Mutating a minibinder against the molybdopterin synthase catalytic subunit

The target was the molybdopterin synthase catalytic subunit from Ectothiorhodospira.

Target sequence: MTVVLHSDPLEPFSLVSEHERGLAPGSFGACALFVGTMRDFNDGEIVTGMTLEHYPGMTERELALIEDDARTRWPIQDSLIGHRVGRIEPGQPIVVVAAWSAHRQAAFEACQFLMEALKERAPLWKQEALEDGGRRWVSPSPNPSHQGGEGL

Starting binder, 90 residues: MTTITVTLRPPSRPDVEVVLEIEYDPDDPDDPARATIDGPGDDLTEADLRSIGEQLFDALRAVAGVLRLRLRPPRPSGRRLHLRVQFLRR

A model of the two together, with the target as the first chain:
């Protein structure tokens, strides 16, 4: 398992490819991954940037625990969580999660769990920069009217 | 009401105390537990803050199993580390 926090632009597919090269050839039959990307809109407003703050030390420990939880629930070969922190511009990747397993169902389920668990448990906070130069802190929303509230 | 108190000291700054207090009512499981984290923030390096964060994680994990709580810290504000404890309900 691997947790990587980046203050520089994240390279999701390079991270996944590099990690996969370290796995034994033929040890897995599936990889499921999710990449979250910053949108330039939220709640009908134009978002020109965002800043993600986190709890140094605690964040890394929580993400590692989330990966451990996934390994106890599914027969996965390995997992990866890469997450951006700091200032992010629209279109830049925010997060990549990946799970490797022998079969696709465990890969999909573990990948979904990793993403949902980090959204719920990781101590990350988002401040959006708006078109008028204003800034606002965004609370996570449990509203099910869209794809599970904020995109992180 | 019952209070659990944990005091943390970064190894590089023995003059600094970070105090985690968890307050809960053992006779009312429906009342959410509360936690606060207090200590000076303006003289700490990034390494000190990271060490405190790791120690806080370990302390909260030890307590969460006993209290049956999911602990998610609130956003840090200014020089203080603030923690909000969420009581797990169905």
């Amino acid at each position: 398992m691997t947790v990587v926090l980046h203050s520089d632009p994240l390279e999701p597919f390079s991270l996944v490819s590099e990690h996969e090269r370290g796995l034994a050839p033929g040890s897995f039959g599936a990889c499921a991954l999710f990449v979250g990307t910053m949108r330039d809109f939220n709640d009908g407003e134009i978002v020109t940037g965002m800043t993600l703050e986190h709890y140094p030390g605690m964040t890394e420990r929580e993400l590692a625990l989330i990966e451990d939880d996934a390994r106890t629930r599914w027969p996965i070969q390995d997992s990866l969580i890469g997450h951006r922190v700091g200032r992010i511009e629209p279109g830049q990747p925010i997060v990549v999660v990946a799970a490797w397993s022998a079969h696709r169902q465990a890969a999909f389920e573990a990948c979904q769990f990793l993403m949902e668990a980090l959204k719920e448990r990781a101590p990350l906070w988002k401040q959006e920069a708006l078109e008028d130069g204003g800034r606002r802190w965004v609370s996570p929303s449990p509203n099910p009217s869209h794809q599970g509230g904020e995109g992180l | 009401m019952t209070t659990i108190t944990v005091t943390l000291r970064p190894p590089s700054r023995p003059d600094v105390e970070v105090v985690l207090e968890i307050e809960y009512d053992p006779d009312d499981p429906d009342d959410p537990a509360r936690a606060t984290i207090d200590g000076p923030g303006d003289d700490l390096t990034e390494a000190d803050l990271r060490s405190i964060g790791e120690q806080l994680f370990d302390a909260l994990r030890a307590v969460a199993g006993v209290l049956r709580l999911r602990l998610r810290p609130p956003r840090p504000s200014g020089r203080r580390l603030h923690l909000r404890v969420q009581f797990l309900r169905r």

Every complex described here was a computed model, and every binding outcome a prediction rather than a measurement.

The first variant, L56R in the binder's first helix, was predicted to be deleterious. It exchanged a hydrophobic side chain for a long, positively charged one. Neither the starting binder nor the variant could be placed reliably on the target, so no contact explained the result. The starting binder remained the parent sequence, the best design so far and the basis for the next variant.

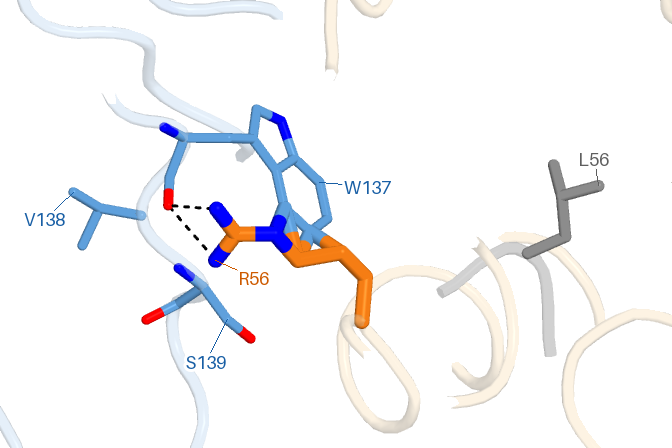
L56R near target W137, V138 and S139, with the old binder overlaid on the new pose, the old side chain gray, the new one orange and target residues blue. Dashes in these pictures mark polar contacts in a single prediction; the text goes by what most predictions agree on, which may be fewer bonds.

G53Y with F57Y gave a predicted loss. In the same helix, one mutation put a bulky ring where there had been no side chain, and the other added a hydroxyl to an existing ring. The docking stayed uncertain, and the two effects could not be separated.

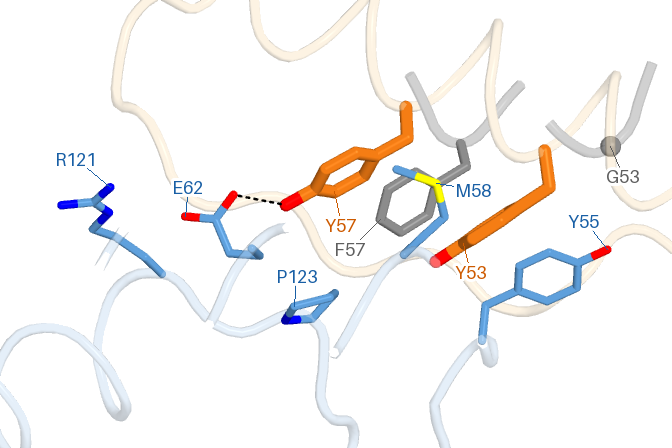
F57Y and G53Y with target Y55, M58, E62, R121 and P123, the old binder superimposed on the new pose.

The combination of G53A, P76E and L81I was predicted to be deleterious. Alanine generally suits a helix better than glycine, but here it came with two loop mutations, one adding a negative charge and the other moving a hydrophobic branch. There was no dependable interface from which to read a cause.

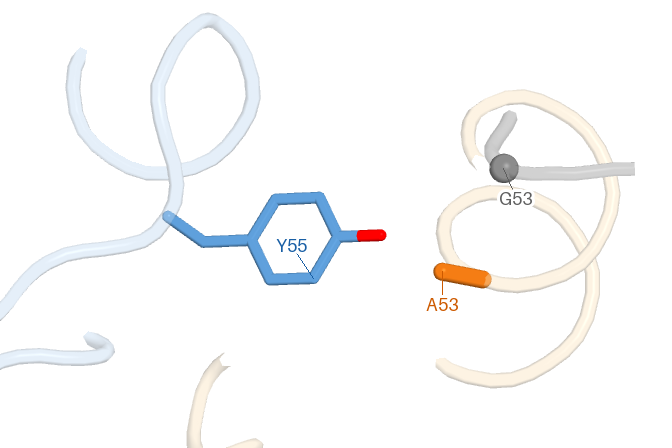
G53A beside target Y55, with the old binder aligned to the new pose.

R50A, alone, produced a predicted loss. It cut a charged side chain on the binder's helix back to a methyl group. This suggested that arginine's charge or reach was useful, although neither model was firm enough to identify a partner.

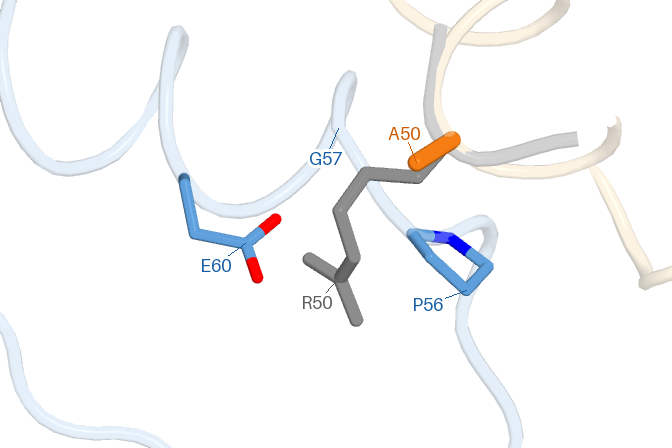
R50A with target P56, G57 and E60.

For G53R, R75W and L81E together, the prediction was a loss. The helix acquired a positive charge, while the loop traded an arginine for a large aromatic group and a leucine for an acid. The binder's position remained unresolved.

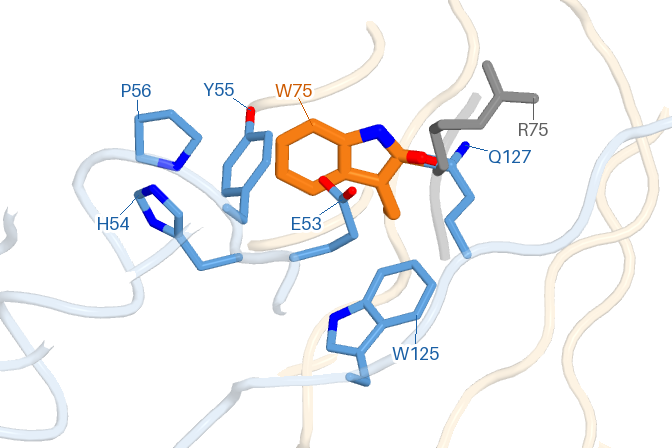
R75W among target residues including E53, Y55 and W125, with the old binder overlaid on the new pose.

P74Y, P76T and R84A were predicted to be neutral as a set. They replaced two loop prolines and removed a charge from the binder's fifth strand. Losing prolines usually loosens a backbone, but no well-defined complex emerged, and the parent sequence was kept. A neutral set can conceal opposing effects, so this did not show that each mutation was harmless.

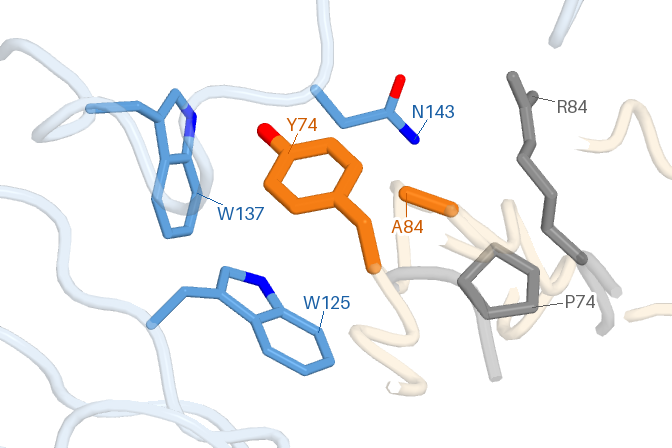
P74Y and R84A with target W125, W137 and N143.

Pairing G53L with P74F led to a predicted loss. Both enlarged the binder's hydrophobic surface, one in the helix and one in the loop, without settling its orientation. Every replacement of binder G53 so far had been part of a losing variant, though always with other mutations.

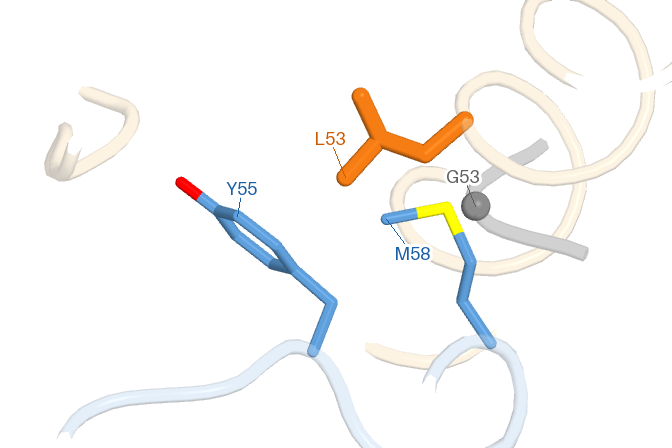
G53L near target Y55 and M58, the old binder superimposed on the new pose.

R70K with H82V was predicted to be deleterious. Lysine preserved the positive charge on the binder's fourth strand but lacked arginine's broad hydrogen-bonding group, and valine made a polar loop position hydrophobic. The models were too uncertain to say which mattered.

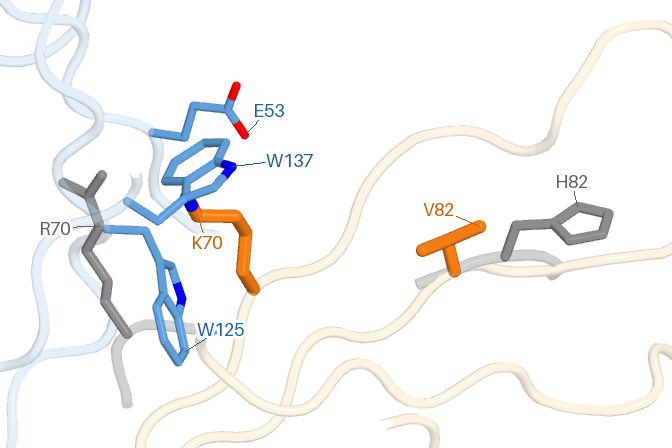
R70K and H82V with target E53, W125 and W137, the old binder aligned to the new pose.

Three mutations in the binder's helix, E54Q, F57E and R61V, brought a predicted loss. They neutralized an acid, replaced an aromatic ring with a new acid, and exchanged arginine for valine, which helices tend to disfavor. Again there were no trustworthy contacts to compare.

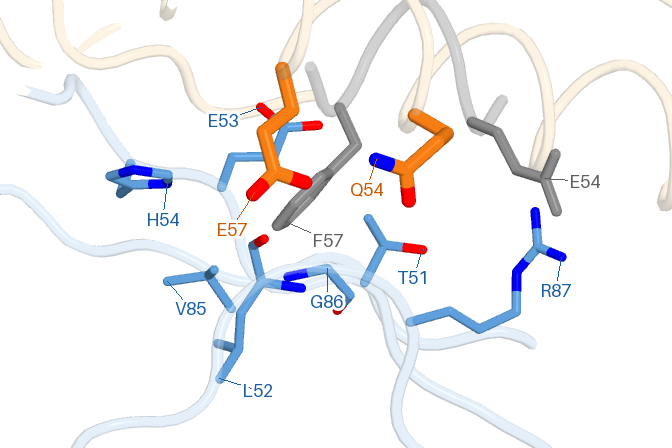
F57E and E54Q near target T51 to H54 and V85 to R87, with the old binder overlaid on the new pose.

The variant carrying L56W, F57Y and R72Y was predicted to be deleterious. It enlarged two helix side chains and swapped a charge on the fourth strand for a ring. Aromatic residues are common at interfaces, but adding them did not give this binder a definite site.

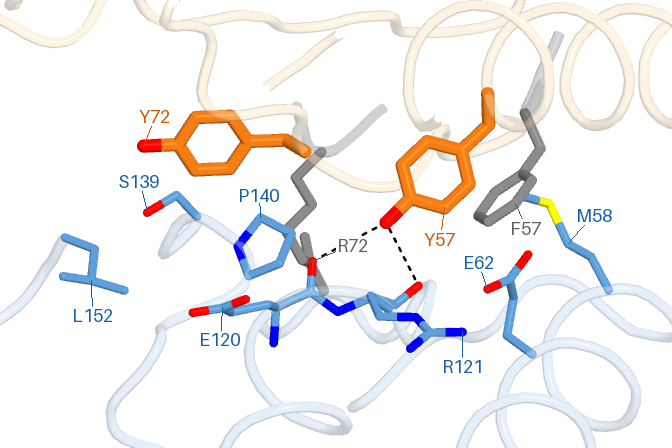
F57Y and R72Y with target residues including M58, E62, E120 and R121, the old binder superimposed on the new pose.

D58Y resulted in a predicted loss. As a single mutation, it showed that the small acid was favored over a large, neutral ring at this helix position. The poorly defined complexes offered no reason why.

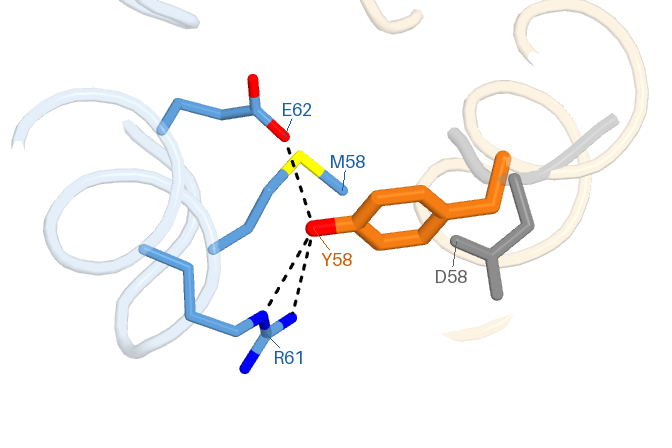
D58Y near target M58, R61 and E62, with the old binder aligned to the new pose.

Together, G53I and L56W were predicted to be deleterious. They added bulk about one helical turn apart, and the binder still lacked a reliable placement. Binder L56 had now been replaced by arginine or tryptophan without benefit, and the parent sequence was still the starting one.

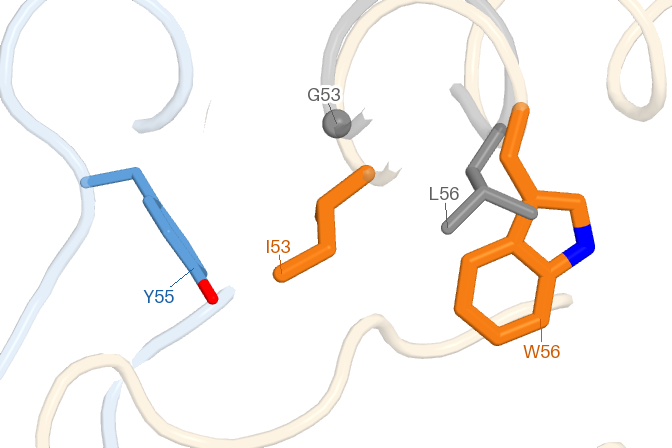
G53I and L56W beside target Y55, with the old binder overlaid on the new pose.

P74V gave a predicted gain. For the first time the binder adopted a credible pose, with the loop valine making glancing contact with target W125 and L152. Such light contacts seemed too little to explain the gain. Replacing proline frees a backbone NH and changes the shapes a loop can take, which may have helped. Tyrosine and phenylalanine had done that too without a gain, so either valine's compact shape mattered or their companion mutations had masked a benefit. P74V entered the parent sequence.

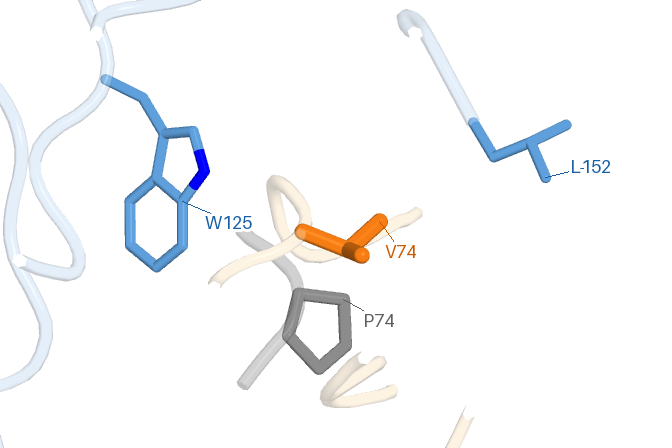
P74V with target W125 and L152.

L49R was predicted to be neutral. On the binder's helix, leucine had only grazed target P56, and arginine grazed both Y55 and P56 of that target loop as the pose shifted. Neither side chain was closely engaged, which may explain why so different a residue was tolerated. The parent sequence kept L49.

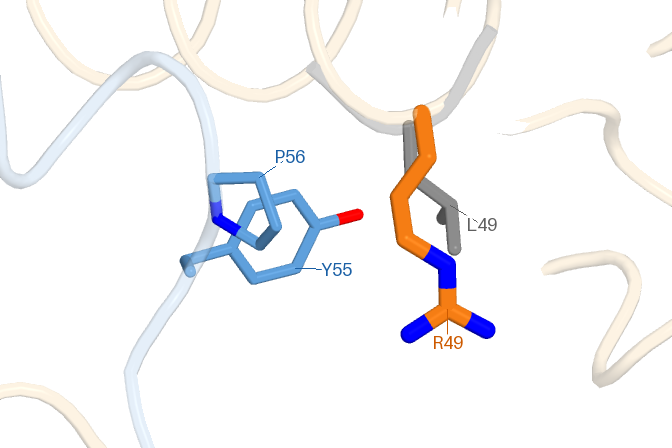
L49R beside target Y55 and P56.

L71Y, S77P and L81G together produced a large predicted gain. On the binder's fourth strand, L71 had made only faint contact with target M58 and R121. Y71 instead lay against target E62, a helix residue, and formed a hydrogen bond with it. Tyrosine suits such a partner because its ring offers a packing surface and its hydroxyl can donate to a carboxylate. In the binder's loop, position 77 had no persistent target contact before or after, while L81G exchanged packing against target Y55 for a backbone hydrogen bond to it.

The pose also moved. Binder L83 came to rest against target Y55 and W125, and binder E54 lost its packing with target R61. Removing the leucine at 81 may have made room for L83, and proline may have stiffened the loop, but no variant isolated any of the three mutations. All were carried forward.

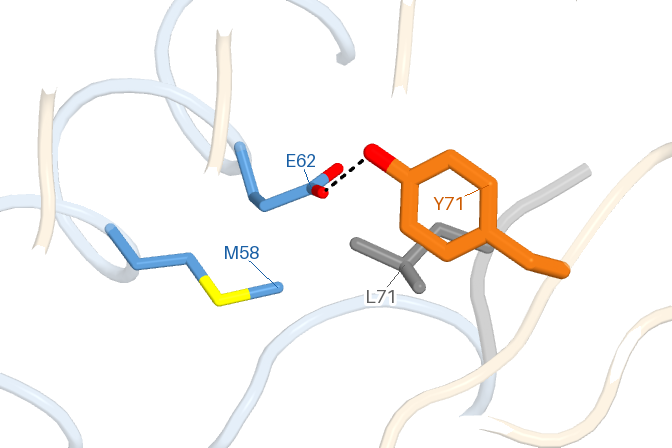
L71Y with target M58 and E62.

I37Q with P76T was predicted to be beneficial. On the binder's third strand, I37 had scarcely reached target Y55, whereas Q37, longer and tipped with an amide, both packed against it and hydrogen bonded to it. In the loop, P76 had lacked a steady partner, and T76 settled against target W125.

Nearby, binder V74 gained a backbone hydrogen bond to target W125, and binder E54 recovered its packing with target R61. In exchange, binder L56 lost its packing with target M58, and binder G81 its hydrogen bond to target Y55. Closer engagement of the two target aromatics plausibly outweighed these costs. P76T had earlier belonged to a neutral set in another background, so its own share remained unknown. Both mutations joined the parent sequence.

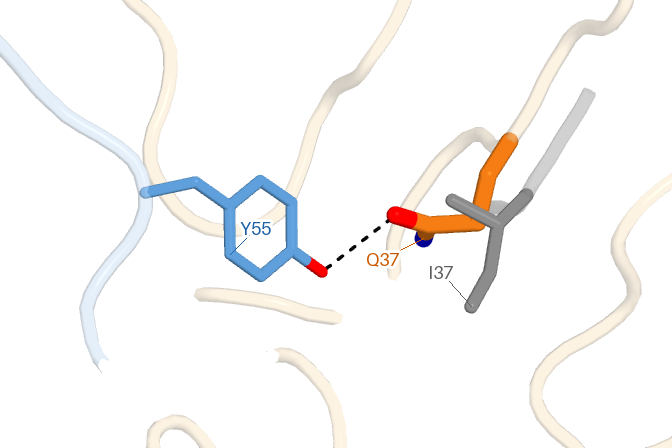
I37Q beside target Y55.

F57K, R72S and P77I caused a large predicted loss. In the parent sequence, binder F57 had rested against R61, E62 and L65 on a target helix, binder R72 had lain along target E120, and binder P77 had just brushed target W137. The variant could no longer be docked with any certainty. Lysine removed a broad hydrophobic ring and would have put a positive charge near target R61, while serine lacked arginine's reach. These were plausible causes, though the loop mutation could also have contributed. None was kept.

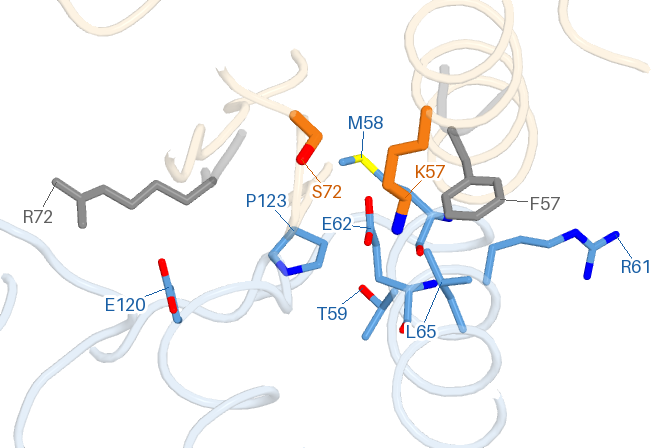
F57K and R72S with target residues including R61, E62, L65 and E120, the variant overlaid on the earlier design's pose.

I52L with R70E was predicted to be strongly deleterious. Binder I52 had packed against target Y55 from the helix, and leucine, the same size but differently branched, made only marginal contact. Binder R70 had formed a salt bridge with target E120, whereas E70 found no lasting partner, as might be expected of one acid facing another.

Binder R72 took up a salt bridge with target E120 and packed against target R121, and binder G81 regained its backbone hydrogen bond to target Y55, while binder E54 lost its packing with target R61. The new contacts evidently did not compensate. Charge reversal was a likely contributor, but could not be separated from the poorer fit at position 52. The parent sequence stayed as it was.

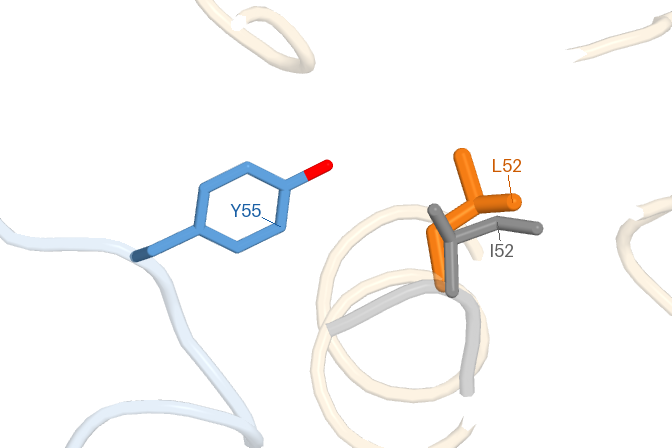
I52L beside target Y55.

The best design overall carried I37Q, L71Y, P74V, P76T, S77P and L81G. It showed a large predicted gain over the starting binder and a confidently modeled interface.

Final sequence: MTTITVTLRPPSRPDVEVVLEIEYDPDDPDDPARATQDGPGDDLTEADLRSIGEQLFDALRAVAGVLRLRYRPVRTPGRRGHLRVQFLRR

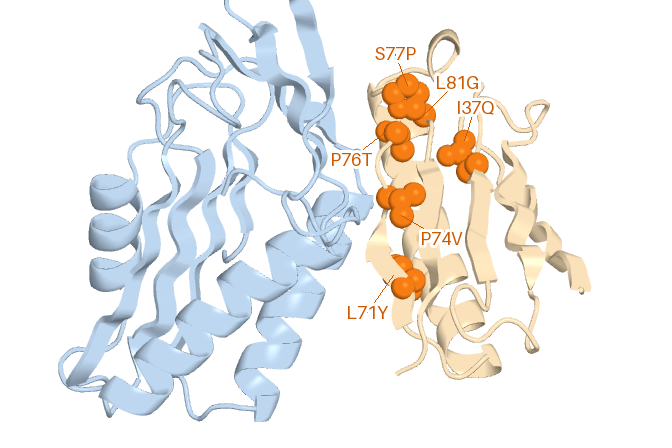
The whole final complex, with the target pale blue, the binder pale orange and side chains that differ from the start as orange spheres.

The predictions favored a binder that engaged target Y55 and W125 from several directions. Target Y55 took aliphatic side chains at binder positions 49, 52 and 56 and a hydrogen-bonding amide at 37, while binder L83 spanned target Y55, M58 and W125. Target W125 was also met by compact loop residues, V74 through its backbone and T76 by packing. Beside them, binder P73 lay against target R121 and P123, and binder R75 against target W137.

Along the target's helices, the favored design combined rings with complementary charges. It set phenylalanine at 57 against target R61, E62 and L65, and a hydrogen-bonding tyrosine at 71 against target E62, supported by binder L60 on target M58 and binder R61 on target L65. Arginines at binder positions 50 and 70 paired with target E60 and E120, respectively, and an acid at 54 paired with target R61.

The predictions disfavored L56R, R50A and D58Y individually in the starting binder. They also disfavored every combination that replaced binder G53, F57 or R70, and the largest losses came from F57K with R72S and P77I, and from I52L with R70E. That evidence came from grouped mutations, but it argued for keeping glycine at 53, isoleucine at 52, phenylalanine at 57 and the arginines facing target E120.